# Designing a nanobody against a clostridial NUDIX protein

The target, a NUDIX domain-containing protein from Clostridia: MVQVAFYDRAEDSVYKFAVIGAKKDGRWLLCRHGKRNTWECPGGHREAGERIEDTAKRELFEETGAETYVLHPVCAYSCMRNGGEASFGMLYFAQIESLGILPDYEIAEVKCFDELPKEREFWTYPDIQPYLIEKLDSFIEKGLAKE

The starting binder, a nanobody: QVQLQESGGGLVQAGGSLRLSCAASGSISGKNAMGWYRQAPGKEREFVAGISSSGRTNYADSVKGRFTISRDNAKNTVYLQMNSLKPEDTAVYYCAVNIFDMSGGRPRPGGIERYWGQGTQVTVSS

A model of the two together, with the target as the first chain:
């Protein structure tokens, strides 16, 4: 069992990974890795020497081919298995303006979704990323209200 | 340096088809991908379709299902088969080649070396 908790922020050095909720033209942009049949938000682990924002930008490019976008920090979150240490990630929201040629790496497919399925079998991380989407929905709604 | 030469543009009636080709000459070393962008009058250049050297493809939503990108690695040539053409597909189509900086075994966004073709006009009449 994986438990997810949310925080306003953490120090950069704490973050092990970044995850990006990406939207283009009002639709969620998700990716499918290699041989998998499941979908996930773009994201991945921080490399040595990166700030967590650098990780987010690199993973967004690597996993969607995004060329221009506006990137917003949303919140920190932790993942903890029973009896284990928590791992920390940074959640971003990206408003994608343009996509480009997908790099030849790990992603088999990038796809836009009007609505995200609730079935566990859809998600690579069914115990984590649906809750991240709920946070993203709230963040987007509050941003629109501040106009 | 990489030089790109497009061909296959022209005038076609709505519902028709065209096939664009783009041959790359010069040295292409390392991981790369080829693709097509387009620019209609008064608009910014937009992505159409891409294909990597291993054959992985991606498409803009506006062309998915109608356009097919393919590639001949031996000839360093990329093709765009355009079916069910619409007047809104009217644009100058540009071939592009991205050569990726693979430092650390991952594609780096800041290390892309990109080359553009001169463009070929596609006009779709109603």
């Amino acid at each position: 069992m994986v438990q997810v908790a949310f925080y306003d922020r953490a120090e950069d050095s704490v973050y092990k990974f970044a995850v990006i909720g990406a939207k283009k033209d009002g639709r969620w942009l998700l990716c499918r890795h290699g041989k998998r049949n499941t979908w996930e938000c773009p994201g991945g682990h921080r490399e040595a020497g990166e700030r967590i924002e650098d990780t987010a930008k690199r993973e967004l490019f690597e996993e969607t081919g995004a060329e221009t976008y506006v990137l917003h920090p949303v919140c920190a979150y932790s993942c903890m298995r029973n009896g284990g240490e928590a791992s920390f990630g940074m959640l971003y929201f990206a408003q994608i303006e343009s996509l480009g040629i997908l790099p030849d790496y790990e992603i088999a497919e990038v796809k836009c979704f009007d609505e995200l399925p609730k079935e566990r079998e859809f998600w690579t991380y069914p115990d984590i990323q649906p809750y991240l989407i709920e946070k993203l929905d709230s963040f987007i709604e509050k941003g629109l209200a501040k106009e | 340096q990489v030089q790109l030469q497009e061909s296959g543009g022209g005038l076609v009636q709505a519902g028709g088809s065209l096939r664009l080709s783009c041959a790359a000459s010069g040295s292409i070393s390392g991981k790369n991908a080829m693709g097509w962008y387009r620019q209609a009058p008064g608009k910014e250049r937009e992505f159409v379709a891409g294909i990597s050297s291993s054959g992985r493809t991606n498409y803009a939503d506006s062309v998915k299902g109608r356009f097919t990108i393919s590639r001949d690695n031996a000839k360093n040539t990329v093709y765009l088969q355009m079916n069910s053409l619409k007047p809104e597909d009217t644009a100058v189509y540009y071939c592009a080649v991205n050569i990726f900086d693979m430092s650390g075994g991952r594609p780096r966004p800041g290390g892309i070396e990109r080359y553009w073709g001169q463009g070929t006009q596609v006009t779709v009449s109603s």

The target's site combines a loop around Ile101, Pro103, Asp104 and Tyr105 with a helical surface bearing Arg58, Glu59, Phe61 and Glu62. Glu47 and Glu67 add further negative charge. The binder reaches this site with all three CDR loops and part of its framework.

All structures and binding outcomes here are computed, not measured. Numbering runs sequentially along each chain, without an antibody scheme. Each mutant carries replacements in the reference, the best binder so far, initially the starting sequence.

## Mutant 1

In CDR2, Ser52 rests against target Asp104, while Arg56 forms a salt bridge with it and hydrogen-bonds to the target's Ile107 backbone. In CDR3, Asn98 grazes target Ile101 and Ile112 meets target Phe61. Would S52G + R56W + N98L + I112L bind any differently from the reference?

Prediction: Yes, more weakly. Trp56 lies against target Gly34 and Ala108, and Leu98 against target Ile101, but Gly52 hardly reaches target Asp104 and Leu112 has no lasting contact. The losses may outweigh the new packing, though no single replacement can be blamed.

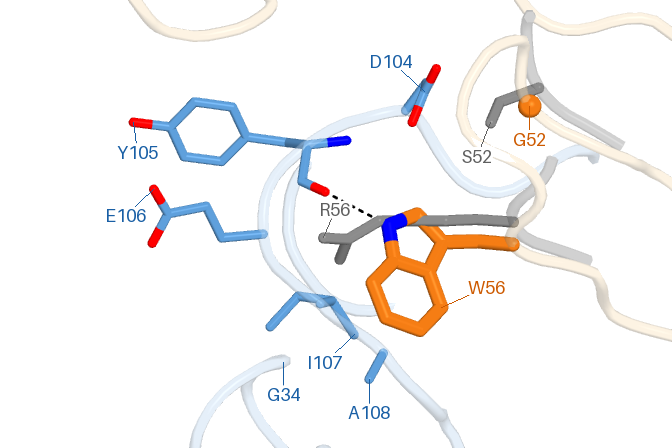
R56W and S52G near target Asp104 and Ala108, with old side chains gray, new ones orange and target residues blue. Here and below, any dashes link polar atoms that lie close in one sampled model; only those that persist from model to model count as bonds in the text.

## Mutant 2

Binder Lys31, in CDR1, pairs with target Asp104, which Ser52 also touches. Binder Asn98 skims target Ile101, and Phe100 sits against target Phe61 and Pro103. Is K31L + S52W + N98D + F100W an upgrade?

Prediction: No, more of a sidegrade. Trp52 covers target Ile101, Pro103 and Asp104 and hydrogen-bonds to the Leu102 backbone. Trp100 keeps the old partners, and Asp98 stays marginal. Leu31 loses the salt bridge and some framework contacts disappear, so gains and losses plausibly cancel.

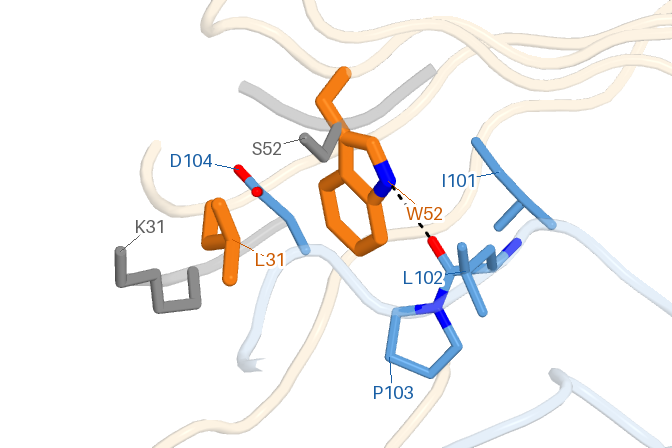
S52W and K31L beside target residues Ile101 to Asp104.

## Mutant 3

Binder Ile51 only brushes target Ile101, whereas Pro107 in CDR3 nestles against target Glu62, Pro103 and Tyr105. Does I51D + P107R retain, exceed or fall short of the reference's binding?

Prediction: It falls short. Asp51 remains peripheral, and Arg107 scarcely reaches target Glu47. The binder shifts, breaking salt bridges to target Arg27, Glu47 and Asp104. A long, flexible arginine may be a poor substitute for the compact ring, although Asp51 could contribute.

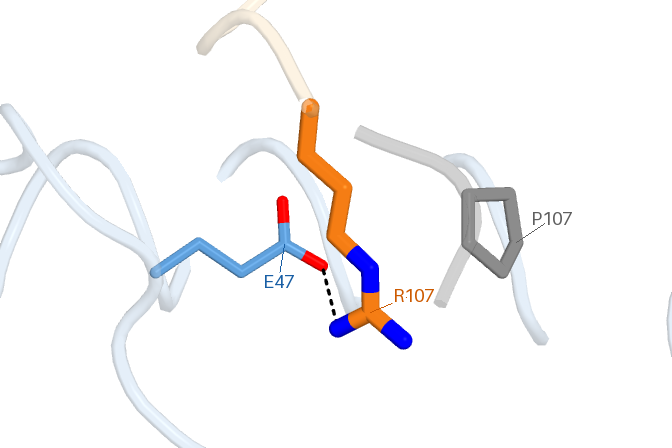
P107R near target Glu47, with the old binder laid onto the new pose.

## Mutant 4

Binder Ala33 lightly touches target Ile101 and Leu102, and Arg114 forms a salt bridge with target Glu67. Would A33L + R114I change binding?

Prediction: Yes, it is expected to be far weaker, with no reliable binding arrangement. Isoleucine cannot pair with a carboxylate, and leucine may crowd the target loop. Either could be responsible.

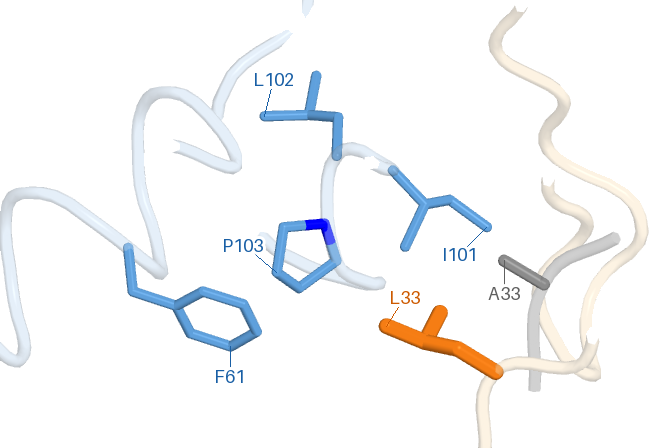
A33L near target Phe61, Ile101, Leu102 and Pro103.

## Mutant 5

Binder Pro107 lies against target Glu62, Pro103 and Tyr105. Is P107G alone an upgrade?

Prediction: No, a large downgrade, and the complex cannot be modelled with confidence. This result isolates the proline. Its ring probably both fills space against the target and holds CDR3 in shape, whereas glycine offers no side chain and loosens the backbone.

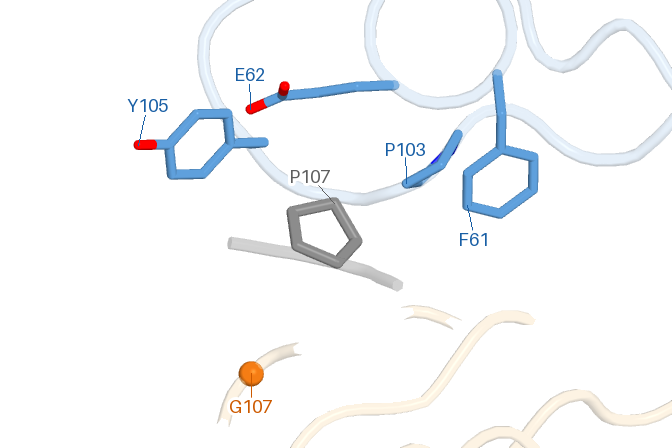
P107G laid onto the earlier design's pose, near target Glu62, Pro103 and Tyr105.

## Mutant 6

Binder Met34 and Ala96 graze target Ile101, Arg56 holds target Asp104 and the Ile107 backbone, and Glu113 has no regular partner. Does M34F + R56V + A96L + E113K retain, exceed or fall short of the reference's binding?

Prediction: It exceeds it and becomes the reference. Val56 meets target Ala108 and Leu96 rests on target Ile101, while Phe34 stays marginal and Lys113 makes no lasting contact. Target Asp104 loses its salt bridges but gains hydrogen bonds from binder Asn32 and Ser53. Added nonpolar packing may help, as may a more positive binder facing an acidic site, but the credit cannot be divided.

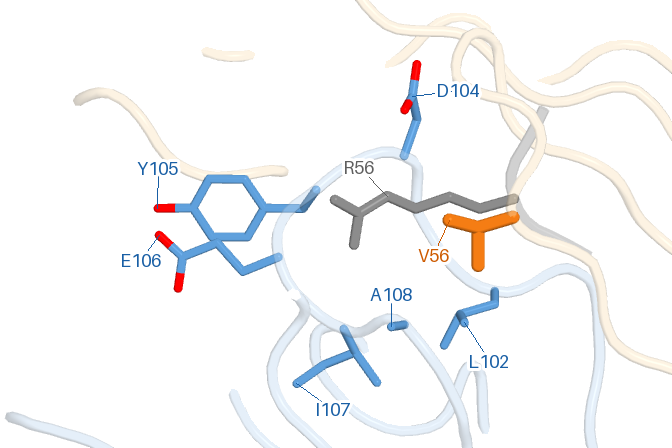
R56V near target Asp104, Ile107 and Ala108.

## Mutant 7

Binder Lys31 now leans on target Asp104, and Pro107 still meets target Glu62, Pro103 and Tyr105. Would K31G + P107G bind any differently from the new reference?

Prediction: Yes, much more weakly, with no trustworthy placement on the target. P107G does this alone in mutant 5, so little can be inferred about Gly31.

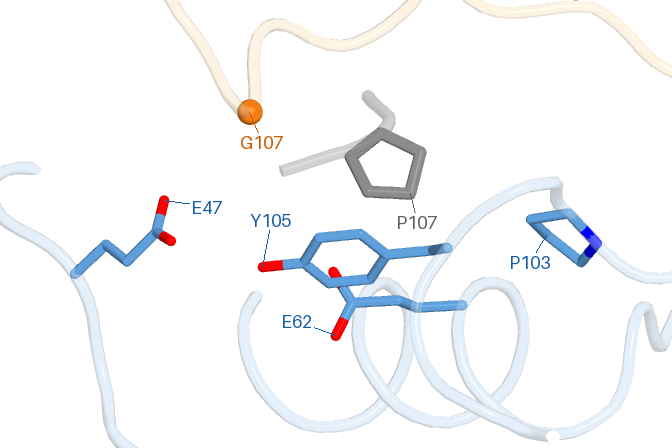
P107G laid onto the earlier design's pose, beside target Glu47, Glu62, Pro103 and Tyr105.

## Mutant 8

Binder Ser52 sits against target Asp104. Is S52T an upgrade?

Prediction: No, a sidegrade. Thr52 keeps the same contact. It preserves the hydroxyl, and its extra methyl group apparently fits without adding anything useful. The reference keeps serine.

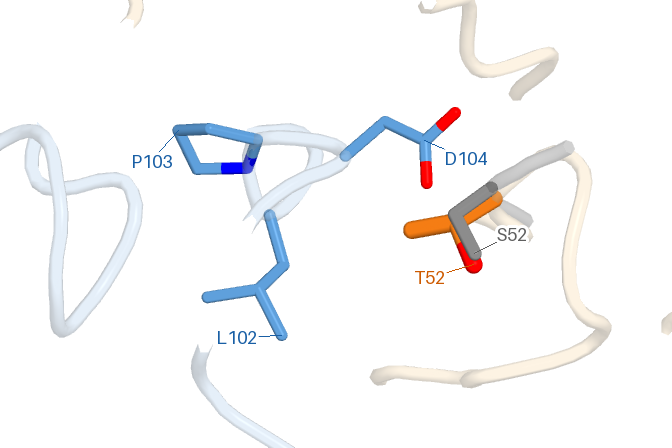
S52T beside target Leu102, Pro103 and Asp104.

## Mutant 9

Binder Ser53 hydrogen-bonds to target Asp104, and Leu96 contacts target Ile101. Pro107 occupies its patch by target Tyr105, while Arg108 just reaches target Phe61. Does S53G + L96W + P107I + R108E retain, exceed or fall short of the reference's binding?

Prediction: It falls far short, and no convincing complex emerges. Losing the proline is a likely cause, but the mutant also removes a hydroxyl, adds bulk and brings negative charge toward an acidic surface.

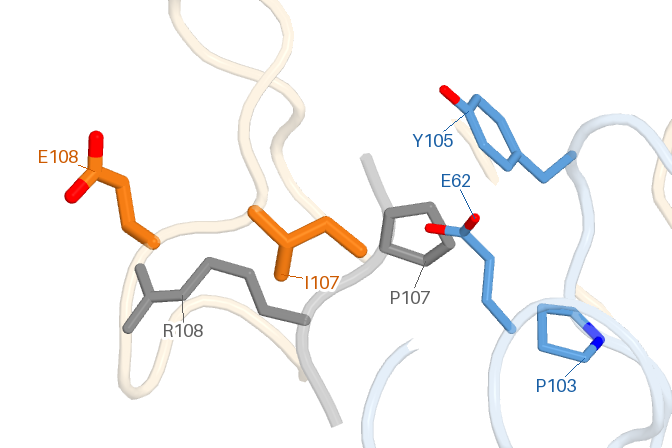
P107I and R108E laid onto the earlier design's pose, near target Glu62, Pro103 and Tyr105.

## Mutant 10

Binder Asn32 and Ser53 hydrogen-bond to target Asp104, and Gly50 skims target Ile101. Arg106 forms salt bridges with target Glu47, Glu59 and Glu62 and lies against Tyr105, despite the like charge of nearby Arg58. Would N32P + G50N + S53I + R106F alter binding?

Prediction: Yes, it is expected to be much weaker, with the binder's position unresolved. Phenylalanine cannot compensate the clustered glutamates, proline lacks a backbone NH, and isoleucine lacks a hydroxyl. These costs cannot be separated from any effect of Asn50.

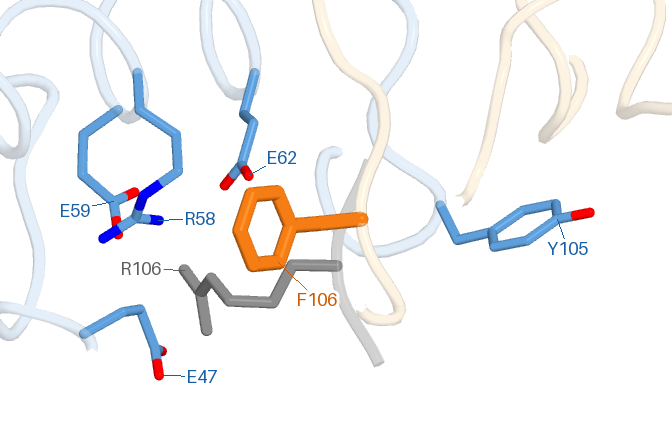
R106F among target Glu47, Arg58, Glu59, Glu62 and Tyr105.

## Mutant 11

Binder Val56 touches target Ala108. Binder Asn58 rests on target Leu102 and hydrogen-bonds to the backbone there and at Gly100. Is V56Q + N58I an upgrade?

Prediction: No, a steep downgrade, without a dependable binding geometry. Isoleucine's side chain cannot make those hydrogen bonds. That seems the likelier cause, since position 56 accommodates both arginine and valine, but Gln56 is not tested alone.

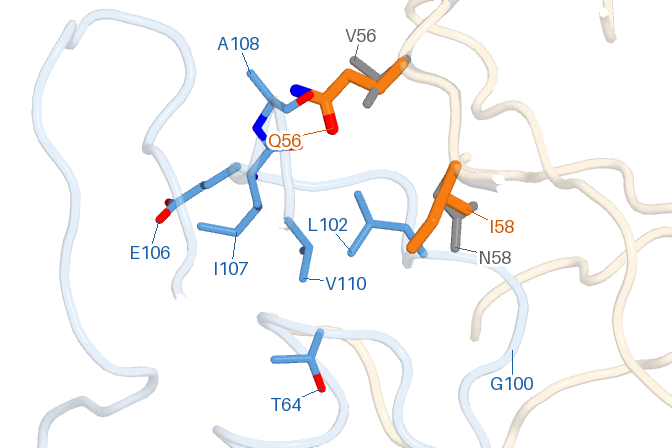
V56Q and N58I laid onto the earlier design's pose, near target Gly100, Leu102 and Ala108.

## Mutant 12

Binder Lys31, Ser52 and Ser53 surround target Asp104, and Phe100 contacts both it and target Pro103. Does K31T + S52Y + S53T + F100L retain, exceed or fall short of the reference's binding?

Prediction: It falls well short, leaving no credible docked structure. Bulk at position 52 is an incomplete explanation, because mutant 2 accommodates tryptophan. Disturbing several neighbors of target Asp104 at once, including an aromatic ring, may be too much.

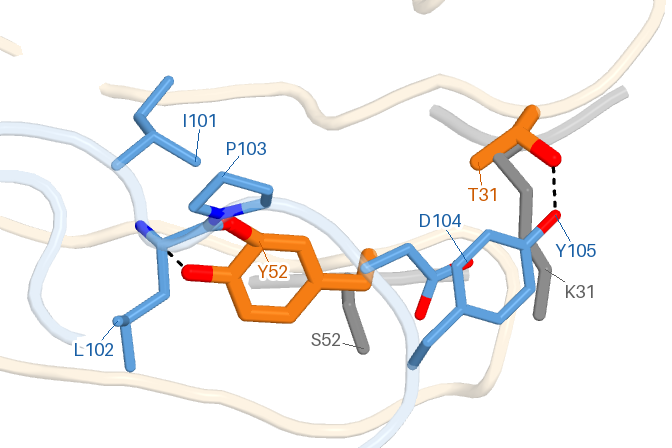
S52Y and K31T along target residues Ile101 to Tyr105.

## Mutant 13

Binder Phe34 and Gly50 each have only a glancing contact with target Ile101. Would F34Y + G50N bind any differently from the reference?

Prediction: Yes, far more weakly, and the modelled placement is unreliable. Such faint contacts do not explain this. Position 50 may lack room for a side chain, consistent with mutant 10, or the tyrosine hydroxyl may disturb the nanobody's core.

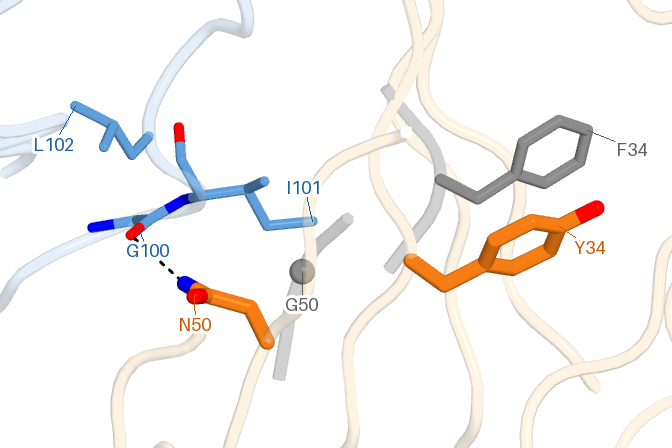
G50N and F34Y near target Gly100, Ile101 and Leu102.

## Mutant 14

Binder Asn98 is barely within reach of target Ile101. Is N98Q an upgrade?

Prediction: Yes, an upgrade, and it becomes the reference. Gln98 now packs against target Ile101, as does binder Ala33. Hydrogen bonds to target Asp104 pass from binder Asn32 and Ser53 to Ser52 and Ser54. The extra methylene probably improves the fit while keeping a neutral amide.

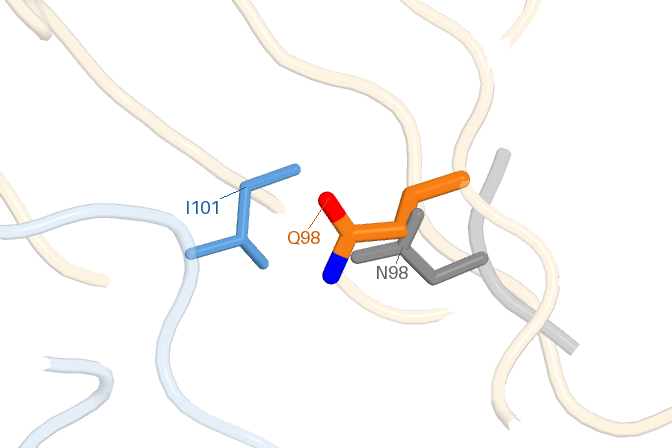
N98Q beside target Ile101.

## Mutant 15

Binder Phe34 grazes target Ile101, and Gly110 in CDR3 has no consistent contact. Does F34M + G110Y retain, exceed or fall short of the reference's binding?

Prediction: It exceeds it and takes over as the reference. The restored Met34 remains marginal and Tyr110 finds no lasting partner, though binder Pro109 gains contact with target Arg58. Direct contacts hardly explain the gain, which may reflect a steadier CDR3 or better internal packing.

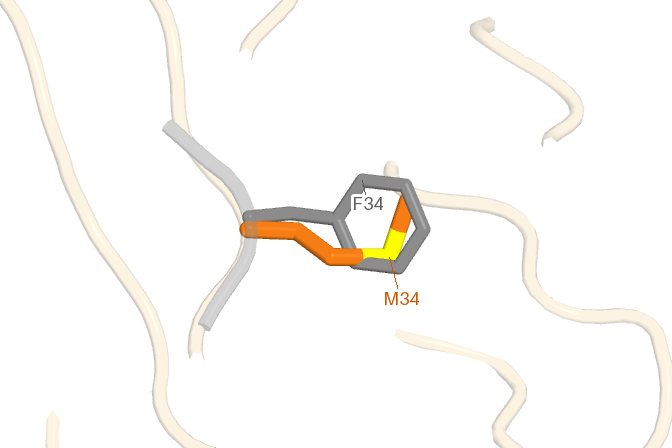
F34M, with no target residue close enough to be drawn.

## Mutant 16

In this reference, binder Met34 and Gln98 both touch target Ile101 only lightly. Would M34F + Q98R change binding?

Prediction: Yes, it is expected to be far weaker. Arg98 forms a salt bridge with target Glu67 and lies against Ile101, while Phe34 stays peripheral. However, binder Lys31 and Val56 lose contacts with target Asp104, and Asn58 no longer packs on target Ile101. Phe34 appears in earlier references, so suspicion leans toward the arginine, though it is not isolated. A new salt bridge does not guarantee a better interface.

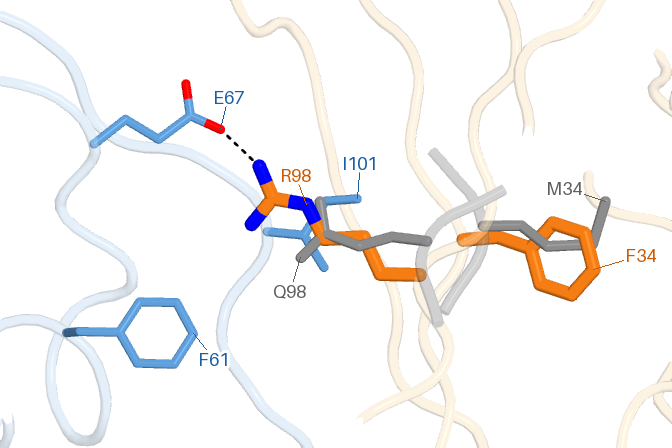
Q98R and M34F near target Phe61, Glu67 and Ile101.

## The final design and what the target wants

Mutant 15 is the overall best, carrying R56V + A96L + N98Q + G110Y + E113K. It has a confidently modelled interface and is predicted to bind far better than the starting nanobody.

Its sequence: QVQLQESGGGLVQAGGSLRLSCAASGSISGKNAMGWYRQAPGKEREFVAGISSSGVTNYADSVKGRFTISRDNAKNTVYLQMNSLKPEDTAVYYCLVQIFDMSGGRPRPYGIKRYWGQGTQVTVSS

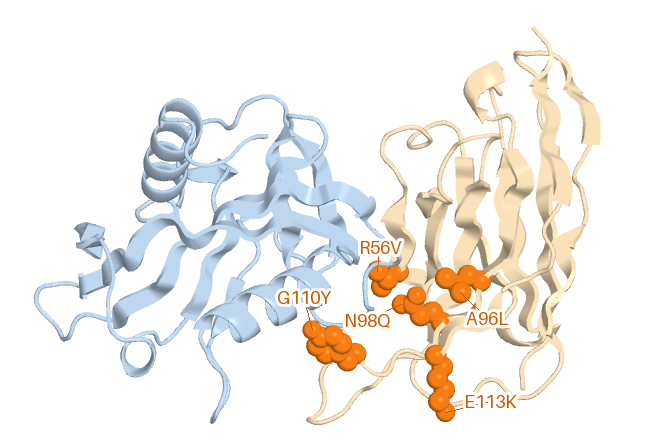
The final complex, with the target pale blue, the binder pale orange and side chains that differ from the start as orange spheres.

The predictions favor a CDR3 that keeps Pro107 against target Glu62, Pro103 and Tyr105, with Arg106 facing the glutamate cluster and Arg114 paired with target Glu67. Binder Phe100, Pro109 and Ile112 supply nonpolar cover for target Phe61.

Along the target's loop, they favor binder Asn58 bonding to the backbone, small hydroxyl side chains at 52 and 54 beside target Asp104, and a neutral glutamine at 98 near target Ile101. Salt bridges to target Asp104 appear dispensable. The framework contributes too: Tyr37 bonds to target Glu67, Phe47 covers target Leu99 to Ile101, and Asp61 pairs with target Arg27.

The clearest change to avoid is loss of binder Pro107. Combined mutants also argue, less firmly, against enlarging Ala33 or Gly50, putting arginine at 98, or making Asn58, Arg106 or Arg114 hydrophobic.